Teaching a three-helix minibinder to grip a lipid-transport protein

The target was an oligoketide cyclase/lipid transport protein from Alphaproteobacteria, and the sequence shown may be one domain of it. Proteins of this family are generally associated with binding lipids or other greasy molecules. Everything said here about poses and about better or worse binding was computed by structure prediction; none of it was measured.

Target sequence: MTTHAEQRLIHHTPEQLFDLVADVRRYPEFLPWCLAARIRERSSTTLVADLIIGFQMFKEQFTSHVSMDRENLVIEVEYAEGPFKYLKNRWKFIEHPDGCMIDFYVDFEFRSRLLQTVIESLFTEAVKRMVWAFEARADQLYSLQLKQG

The site combined three surfaces. A helix offered Val118, Ile119, Leu122, Phe123, Glu125, Ala126, Arg129 and Trp132. Neighboring strands supplied Ile53, Gly54, Phe55, Phe58, Lys59, Glu60 and Phe110. Loops added Trp33, Gln56, Gly82, Pro83, Ser112, Leu114 and Leu115. It was a largely greasy site, rich in aromatic residues, with charges around Glu60, Glu125 and Arg129.

The binder was a minibinder of 92 residues with three helices.

Starting design: QHFSSSEDRKELFAYLLSQLEPELEKLLEKLEEEEEDDDEDDDENEEIKEIIRVIREIIFIIRNVNEDNAEEVFFQVLMILLRASREISRRR

Its third helix made most of the modelled contacts. Phe75, Met79 and Leu82 met target strands and loops, Phe74, Leu78 and Leu81 met the target helix, and Arg83 and Arg86 paired with target Glu60. The first helix added Leu16, Leu20 and Leu24, and the second added Ile51 against Leu114 and Leu115.

The first mutation was p.Met79Phe, on helix 3. Met79 packed against target Ile53, Gly54 and Phe58. The mutant outperformed the starting design in silico and became the parent. Phe79 kept all three contacts and added target Phe55. A likely reason is that a flat aromatic ring suits a patch that already holds two phenylalanines.

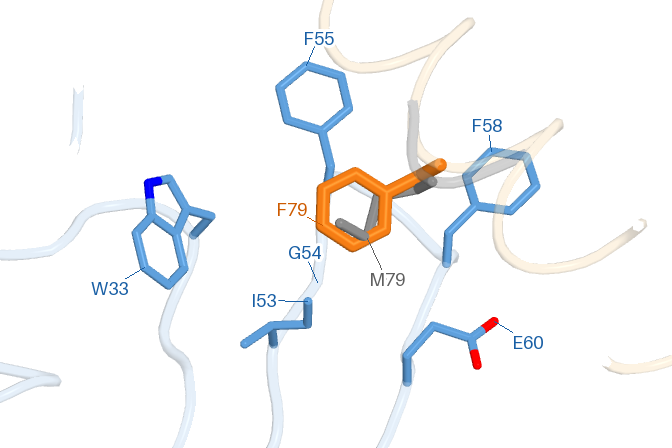
Close-up of p.Met79Phe, with the old side chain in gray, the new one in orange, and target residues Trp33, Ile53, Gly54, Phe55, Phe58 and Glu60 in blue. Each close-up shows one of several predicted models, with close polar atoms joined by dashes; the text goes by what most predictions agree on, which may be fewer bonds.

Next came a triple mutant, p.Leu24Gln/p.Phe79Leu/p.Leu81Ile. In the parent, Leu24 on helix 1 packed against target Val118, Phe79 sat in its aromatic patch, and Leu81 on helix 3 touched target Leu115, Val118 and Ile119. The mutant came out behind in the prediction, and the parent stayed. Gln24 held no steady contact, Leu79 lost Ile53, and Ile81 lost Val118. All three changes trimmed greasy contact, which probably hurt, but this mutant alone could not say which mattered most.

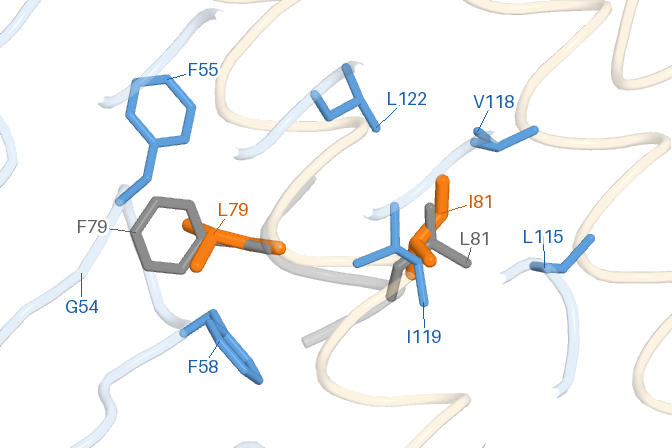
Close-up of p.Phe79Leu and p.Leu81Ile, with target residues Gly54, Phe55, Phe58, Leu115, Val118, Ile119 and Leu122.

One of those mutations was then made alone: p.Phe79Leu, removing the ring that touched target Ile53, Gly54, Phe55 and Phe58. On its own it was predicted to bind more weakly than the parent, which was kept. Leu79 still reached Gly54 and Phe55 but lost Ile53 and Phe58. Leucine is greasy too, so the shortfall probably reflects its smaller, non-aromatic side chain. Position 79 could therefore have contributed to the triple mutant's result, though the shares of the other two remained unknown.

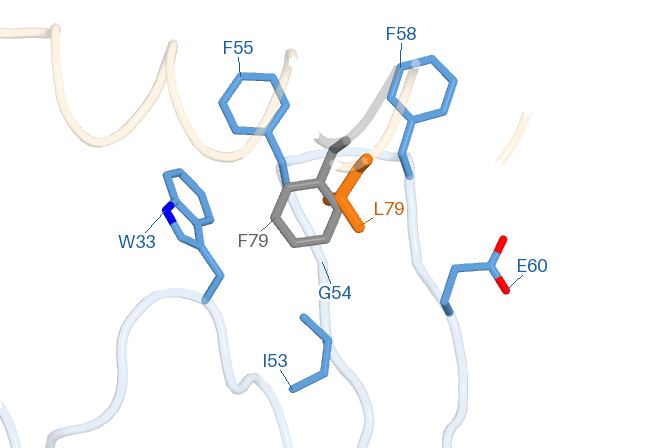
Close-up of p.Phe79Leu, with target residues Trp33, Ile53, Gly54, Phe55, Phe58 and Glu60.

The fourth mutant carried p.Gln1Asn, at the very start of the chain. Gln1 lay in a loop and had no steady contact with the target. The mutant was computed to be about level with the parent, which was retained. Asn1 made no steady contact either. Swapping one small polar side chain for another, away from the interface, would be expected to change little.

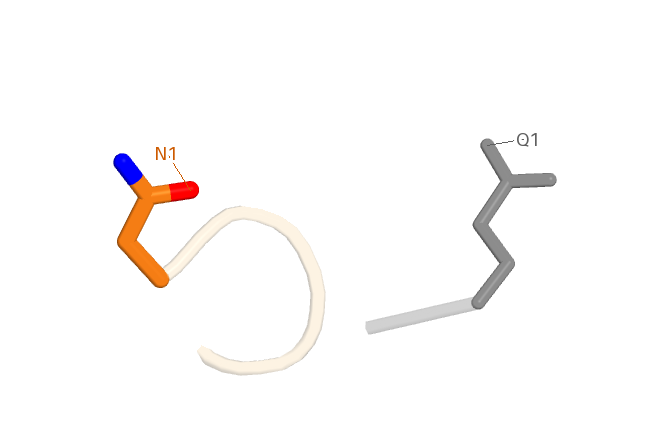
Close-up of p.Gln1Asn, with the old binder laid onto the new pose and no target residue close enough to be drawn.

Position 79 came up again with p.Phe79Ile. As before, the parent's phenylalanine packed on target Ile53, Gly54, Phe55 and Phe58. The prediction placed this mutant behind, so Phe79 stayed. Ile79 kept Gly54 and Phe58 and gained Lys59 and Glu60, but lost Ile53 and Phe55. It had as many neighbors as before, yet two greasy ones had been exchanged for charged ones, a plausible reason for the weaker prediction.

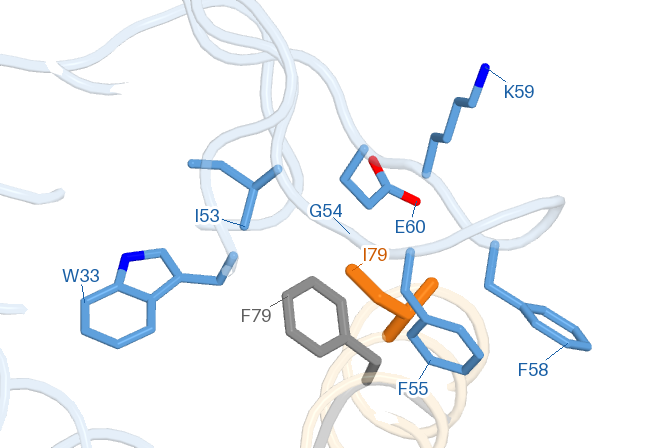
Close-up of p.Phe79Ile, with target residues Trp33, Ile53, Gly54, Phe55, Phe58, Lys59 and Glu60.

Then p.Arg86Val, further along helix 3. Arg86 did two jobs: it formed a salt bridge with target Glu60, and it packed on Glu60, Gly82 and Pro83. The mutation was computed to be unfavorable, and the arginine was kept. Val86 still rested on Gly82 and Pro83 but no longer touched Glu60. The likely cost was the lost charge pairing, since valine can offer target Glu60 no positive charge.

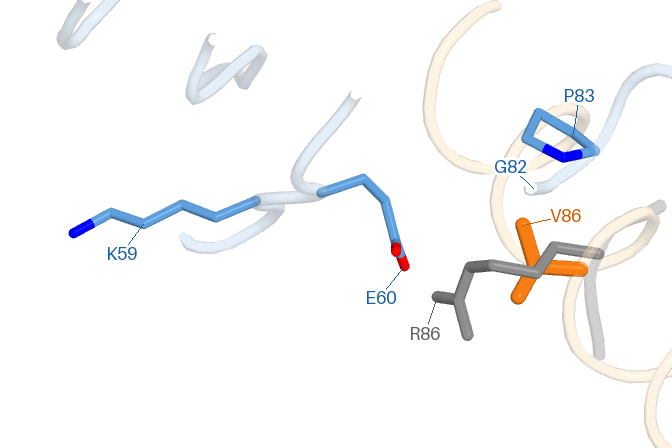
Close-up of p.Arg86Val, with target residues Lys59, Glu60, Gly82 and Pro83.

A quadruple mutant followed: p.Leu12Glu/p.Phe13Tyr/p.Glu23Leu/p.Phe79Met. On helix 1, Leu12 packed on target Glu125, Phe13 packed on target Arg129, and Glu23 touched nothing steadily; Phe79 held its usual four neighbors. This combination underperformed in silico, and none of it was carried forward. Glu12 gained a salt bridge with target Arg129 but also sat close to the like charge of Glu125. Tyr13 had no steady contact, and Leu23 only grazed Leu114 and Val118. Met79 lost both Phe55 and Phe58. That last loss fits the earlier results at position 79, but with four mutations together the blame could not be divided.

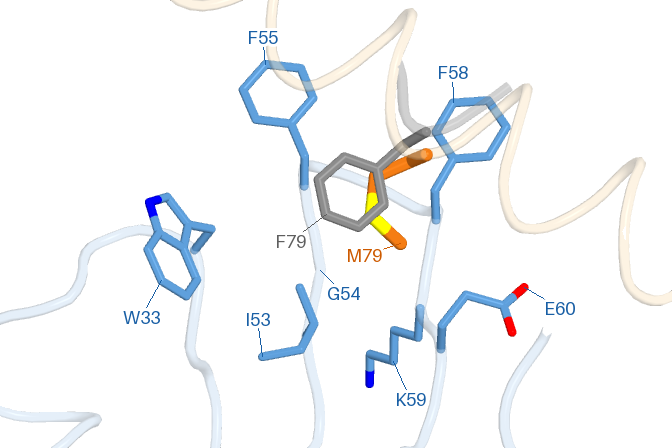
Close-up of p.Phe79Met, with target residues Trp33, Ile53, Gly54, Phe55, Phe58, Lys59 and Glu60.

The next mutant tested p.Leu82Tyr. Leu82, on helix 3, packed against target Pro83 and Phe110. The tyrosine was predicted to bind far more weakly, and leucine remained in the parent. Tyr82 formed a hydrogen bond to target Glu60 and packed on Glu60, Phe62 and Pro83, but it lost Phe110. One new hydrogen bond evidently did not compensate in the prediction; perhaps the larger, partly polar side chain was a poor substitute for a compact greasy one.

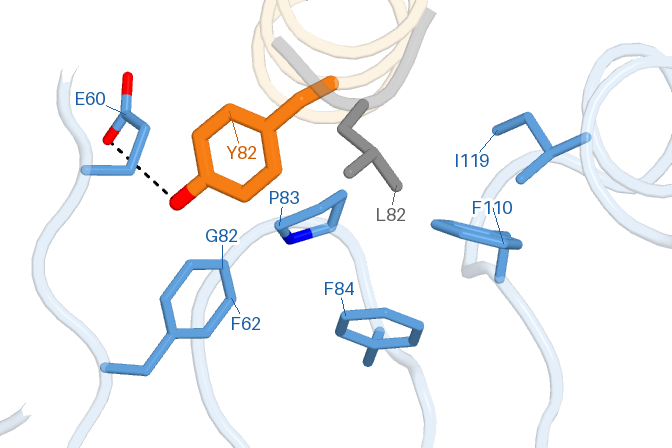
Close-up of p.Leu82Tyr, with target residues Glu60, Phe62, Gly82, Pro83, Phe84, Phe110 and Ile119.

After that came p.Phe3Ala/p.Arg9Asn/p.Leu78Glu/p.Arg83Lys. Phe3, in the leading loop, had no steady contact. Arg9 on helix 1 lay against target Arg129, a like charge. Leu78 on helix 3 packed on target Leu122 and Phe123, and Arg83 packed on target Phe58. This mutant fell far behind the parent in the prediction, and all four mutations were dropped. The model could not place the binder reliably, so its new contacts could not be read. The obvious suspect is Glu78, which would set a negative charge against greasy residues, but no variant isolated it.

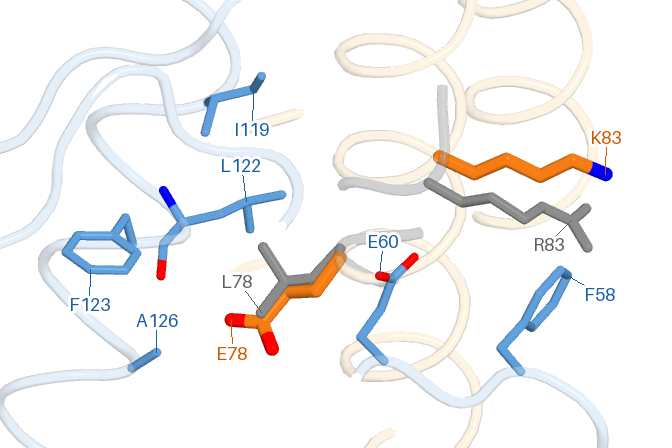
Close-up of p.Leu78Glu and p.Arg83Lys, with target residues Phe58, Glu60, Ile119, Leu122, Phe123 and Ala126.

The following mutant combined p.Phe13Tyr/p.Glu67Phe/p.Phe75Trp. Phe13 packed on target Arg129, Glu67 sat in a loop without steady contact, and Phe75 on helix 3 packed on target Phe55. The trio came out ahead in the prediction, and all three mutations entered the parent. Trp75 held Phe55 and also reached target Trp33 and Ala126. Tyr13 made only a light contact with Arg129, and Phe67 made none that was steady. The wider aromatic surface of Trp75 is the likeliest contributor, though the three were never separated.

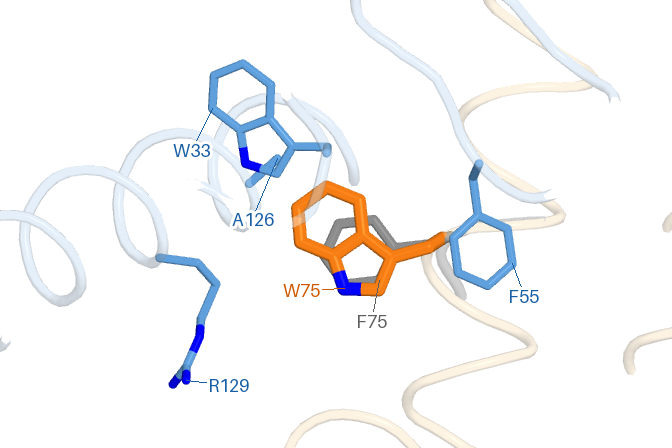
Close-up of p.Phe75Trp, with target residues Trp33, Phe55, Ala126 and Arg129.

Next was p.Leu81Tyr. Leu81, on helix 3, packed against target Val118 and Ile119. The mutation was computed to be strongly unfavorable, so the leucine stayed. On paper the tyrosine looked busy: it packed on target Phe110, Leu115 and Ile119, and its side chain hydrogen-bonded to the backbone of Ser112. It did lose Val118, but the contacts alone do not explain so large a drop. A bulkier, more polar side chain may simply have suited this greasy spot badly.

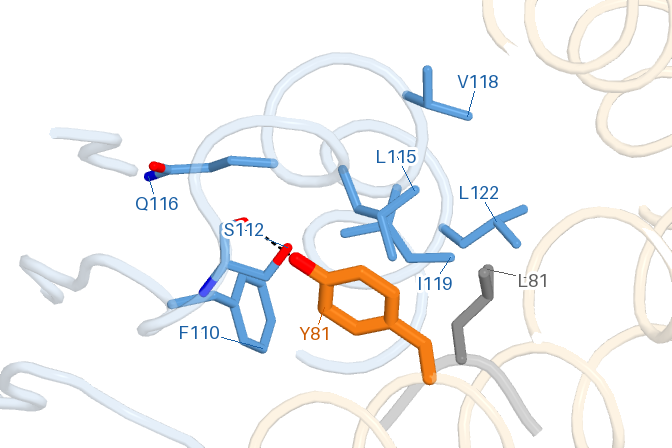
Close-up of p.Leu81Tyr, with target residues Phe110, Ser112, Leu115, Gln116, Val118, Ile119 and Leu122.

The mutant after that reversed a charge on helix 1, p.Glu23Arg. Glu23 had no steady contact with the target. The two designs were predicted to be about equal, and the parent was kept. Arg23 merely brushed target Ser121. With so little contact before or after, even a full change of charge would be expected to matter little.

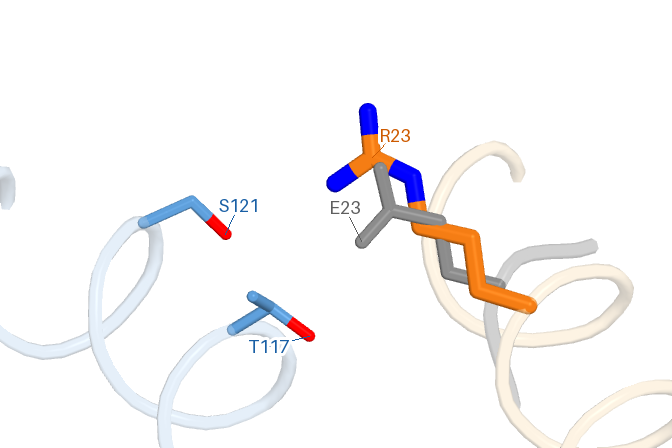
Close-up of p.Glu23Arg, with target residues Thr117 and Ser121.

Four mutations then arrived together: p.Ser4Pro/p.Ile55Leu/p.Glu57Arg/p.Ser85Ile. Ser4 in the leading loop, and Ile55 and Glu57 on helix 2, had no steady contacts. Ser85 on helix 3 packed on target Pro83, and its side chain hydrogen-bonded to the backbone of Pro83 and Ser112. In silico, the combination outperformed the parent and replaced it. Ile85 gave up the hydrogen bonds but packed on target Pro83, Phe110, Arg111, Ser112, Leu115 and Ile119. Pro4 packed on target Trp132, while Leu55 and Arg57 lightly touched Leu115 and Phe58. The greasy bulk of Ile85 probably helped, but the gain belongs to the group.

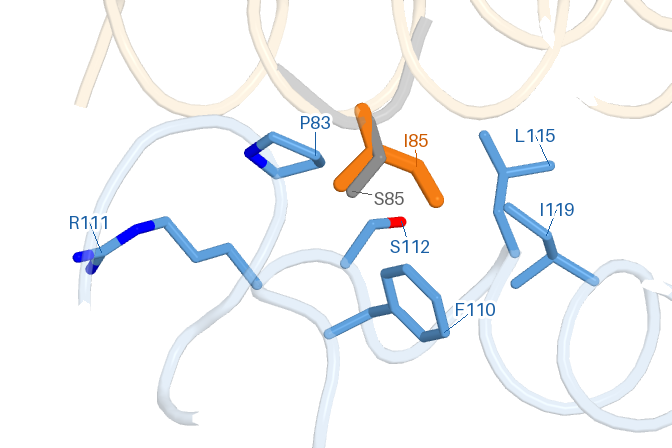
Close-up of p.Ser85Ile, with target residues Pro83, Phe110, Arg111, Ser112, Leu115 and Ile119.

From that parent came p.Gln1Glu/p.Leu31Ser/p.Leu55Ile/p.Phe74Val. Gln1 lightly touched target Gln7 and Arg8, Leu31 on helix 1 grazed target Leu114, and Leu55 grazed Leu115. Phe74, on helix 3, packed firmly on target Leu122 and Glu125. The mutant was predicted to bind much more weakly, and the parent was unchanged. Val74 touched only Arg129, Glu1 and Ser31 had no steady contact, and Ile55 packed on Leu115. Phe3, Leu16 and Leu20 also lost contacts with the target helix. Shrinking Phe74 is a reasonable suspect, but not an isolated one.

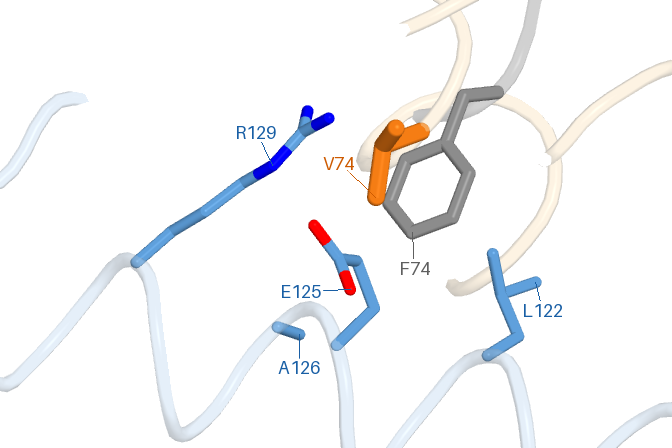
Close-up of p.Phe74Val, with target residues Leu122, Glu125, Ala126 and Arg129.

The next mutant was p.Pro4Trp/p.Arg57Gly/p.Glu72Pro/p.Leu82Arg. Pro4 packed on target Trp132, and Arg57 lightly touched Phe58. Glu72, on helix 3, packed on Phe55 and hydrogen-bonded to Gln56. Leu82 packed on Pro83, Phe110 and Ile119. The mutant came out far behind in the prediction, and the parent stood. The binder also settled into a different pose. There, Trp4 packed on target Phe30 and Pro32 and hydrogen-bonded to the backbone of Phe30, Pro72 kept Phe55, and Gly57 touched nothing steadily. Arg82 paired with Glu60 but lost Phe110 and Ile119. Putting a charge where a greasy residue had been may have contributed, but the shifted pose and the other mutations prevent a firm assignment.

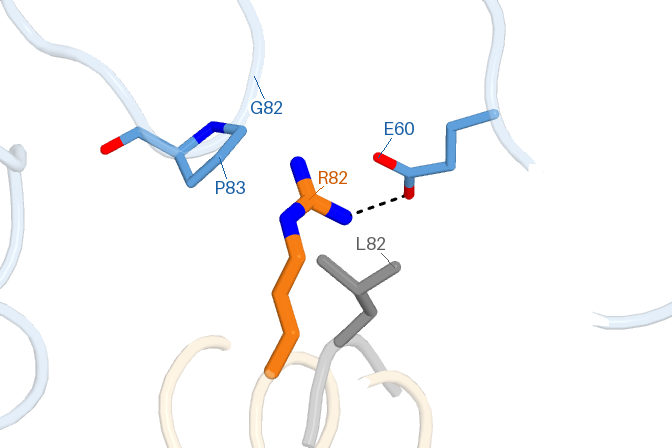
Close-up of p.Leu82Arg, with the old binder laid onto the new pose and target residues Glu60, Gly82 and Pro83.

That was the last mutant, so the best design overall was the parent formed by p.Ser4Pro/p.Ile55Leu/p.Glu57Arg/p.Ser85Ile. Relative to the start it also carried p.Met79Phe, p.Phe13Tyr, p.Glu67Phe and p.Phe75Trp. It was predicted to be far better than the starting design, with a confidently modelled interface.

Final design: QHFPSSEDRKELYAYLLSQLEPELEKLLEKLEEEEEDDDEDDDENEEIKEIIRVLRRIIFIIRNVNFDNAEEVFWQVLFILLRAIREISRRR

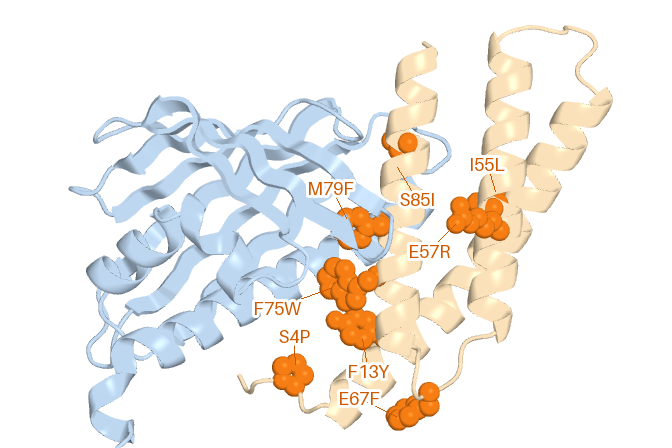
The whole final complex, with the target in pale blue, the binder in pale orange, and the side chains that differ from the start as orange spheres.

What, then, did this target want from a binder? The predictions favored a third helix that was greasy along its contact face and charged at chosen points. The clearest lesson was at position 79, where phenylalanine beat methionine, leucine and isoleucine in single swaps, against target Ile53, Gly54, Phe55 and Phe58. Leucine was favored at 81 and 82: tyrosine alone was much worse at either, while isoleucine at 81 and arginine at 82 appeared only in losing groups. Arg86 was favored over valine, probably for its pairing with target Glu60.

Other preferences were less certain. Tryptophan at 75 and isoleucine at 85 came with winning groups, and their broad greasy contacts make them sensible choices. Phe74 and Leu78 seemed worth keeping large and greasy, since valine at 74 and glutamate at 78 appeared in groups that fell far behind. Leu16, Leu20 and Leu24 supported the interface from helix 1, but none was tested alone. Positions 1 and 23 tolerated the single swaps to asparagine and arginine, so they offered little leverage. Above all, the predictions advised against trading a well-packed greasy side chain for a polar or charged one just to gain a single new hydrogen bond or salt bridge.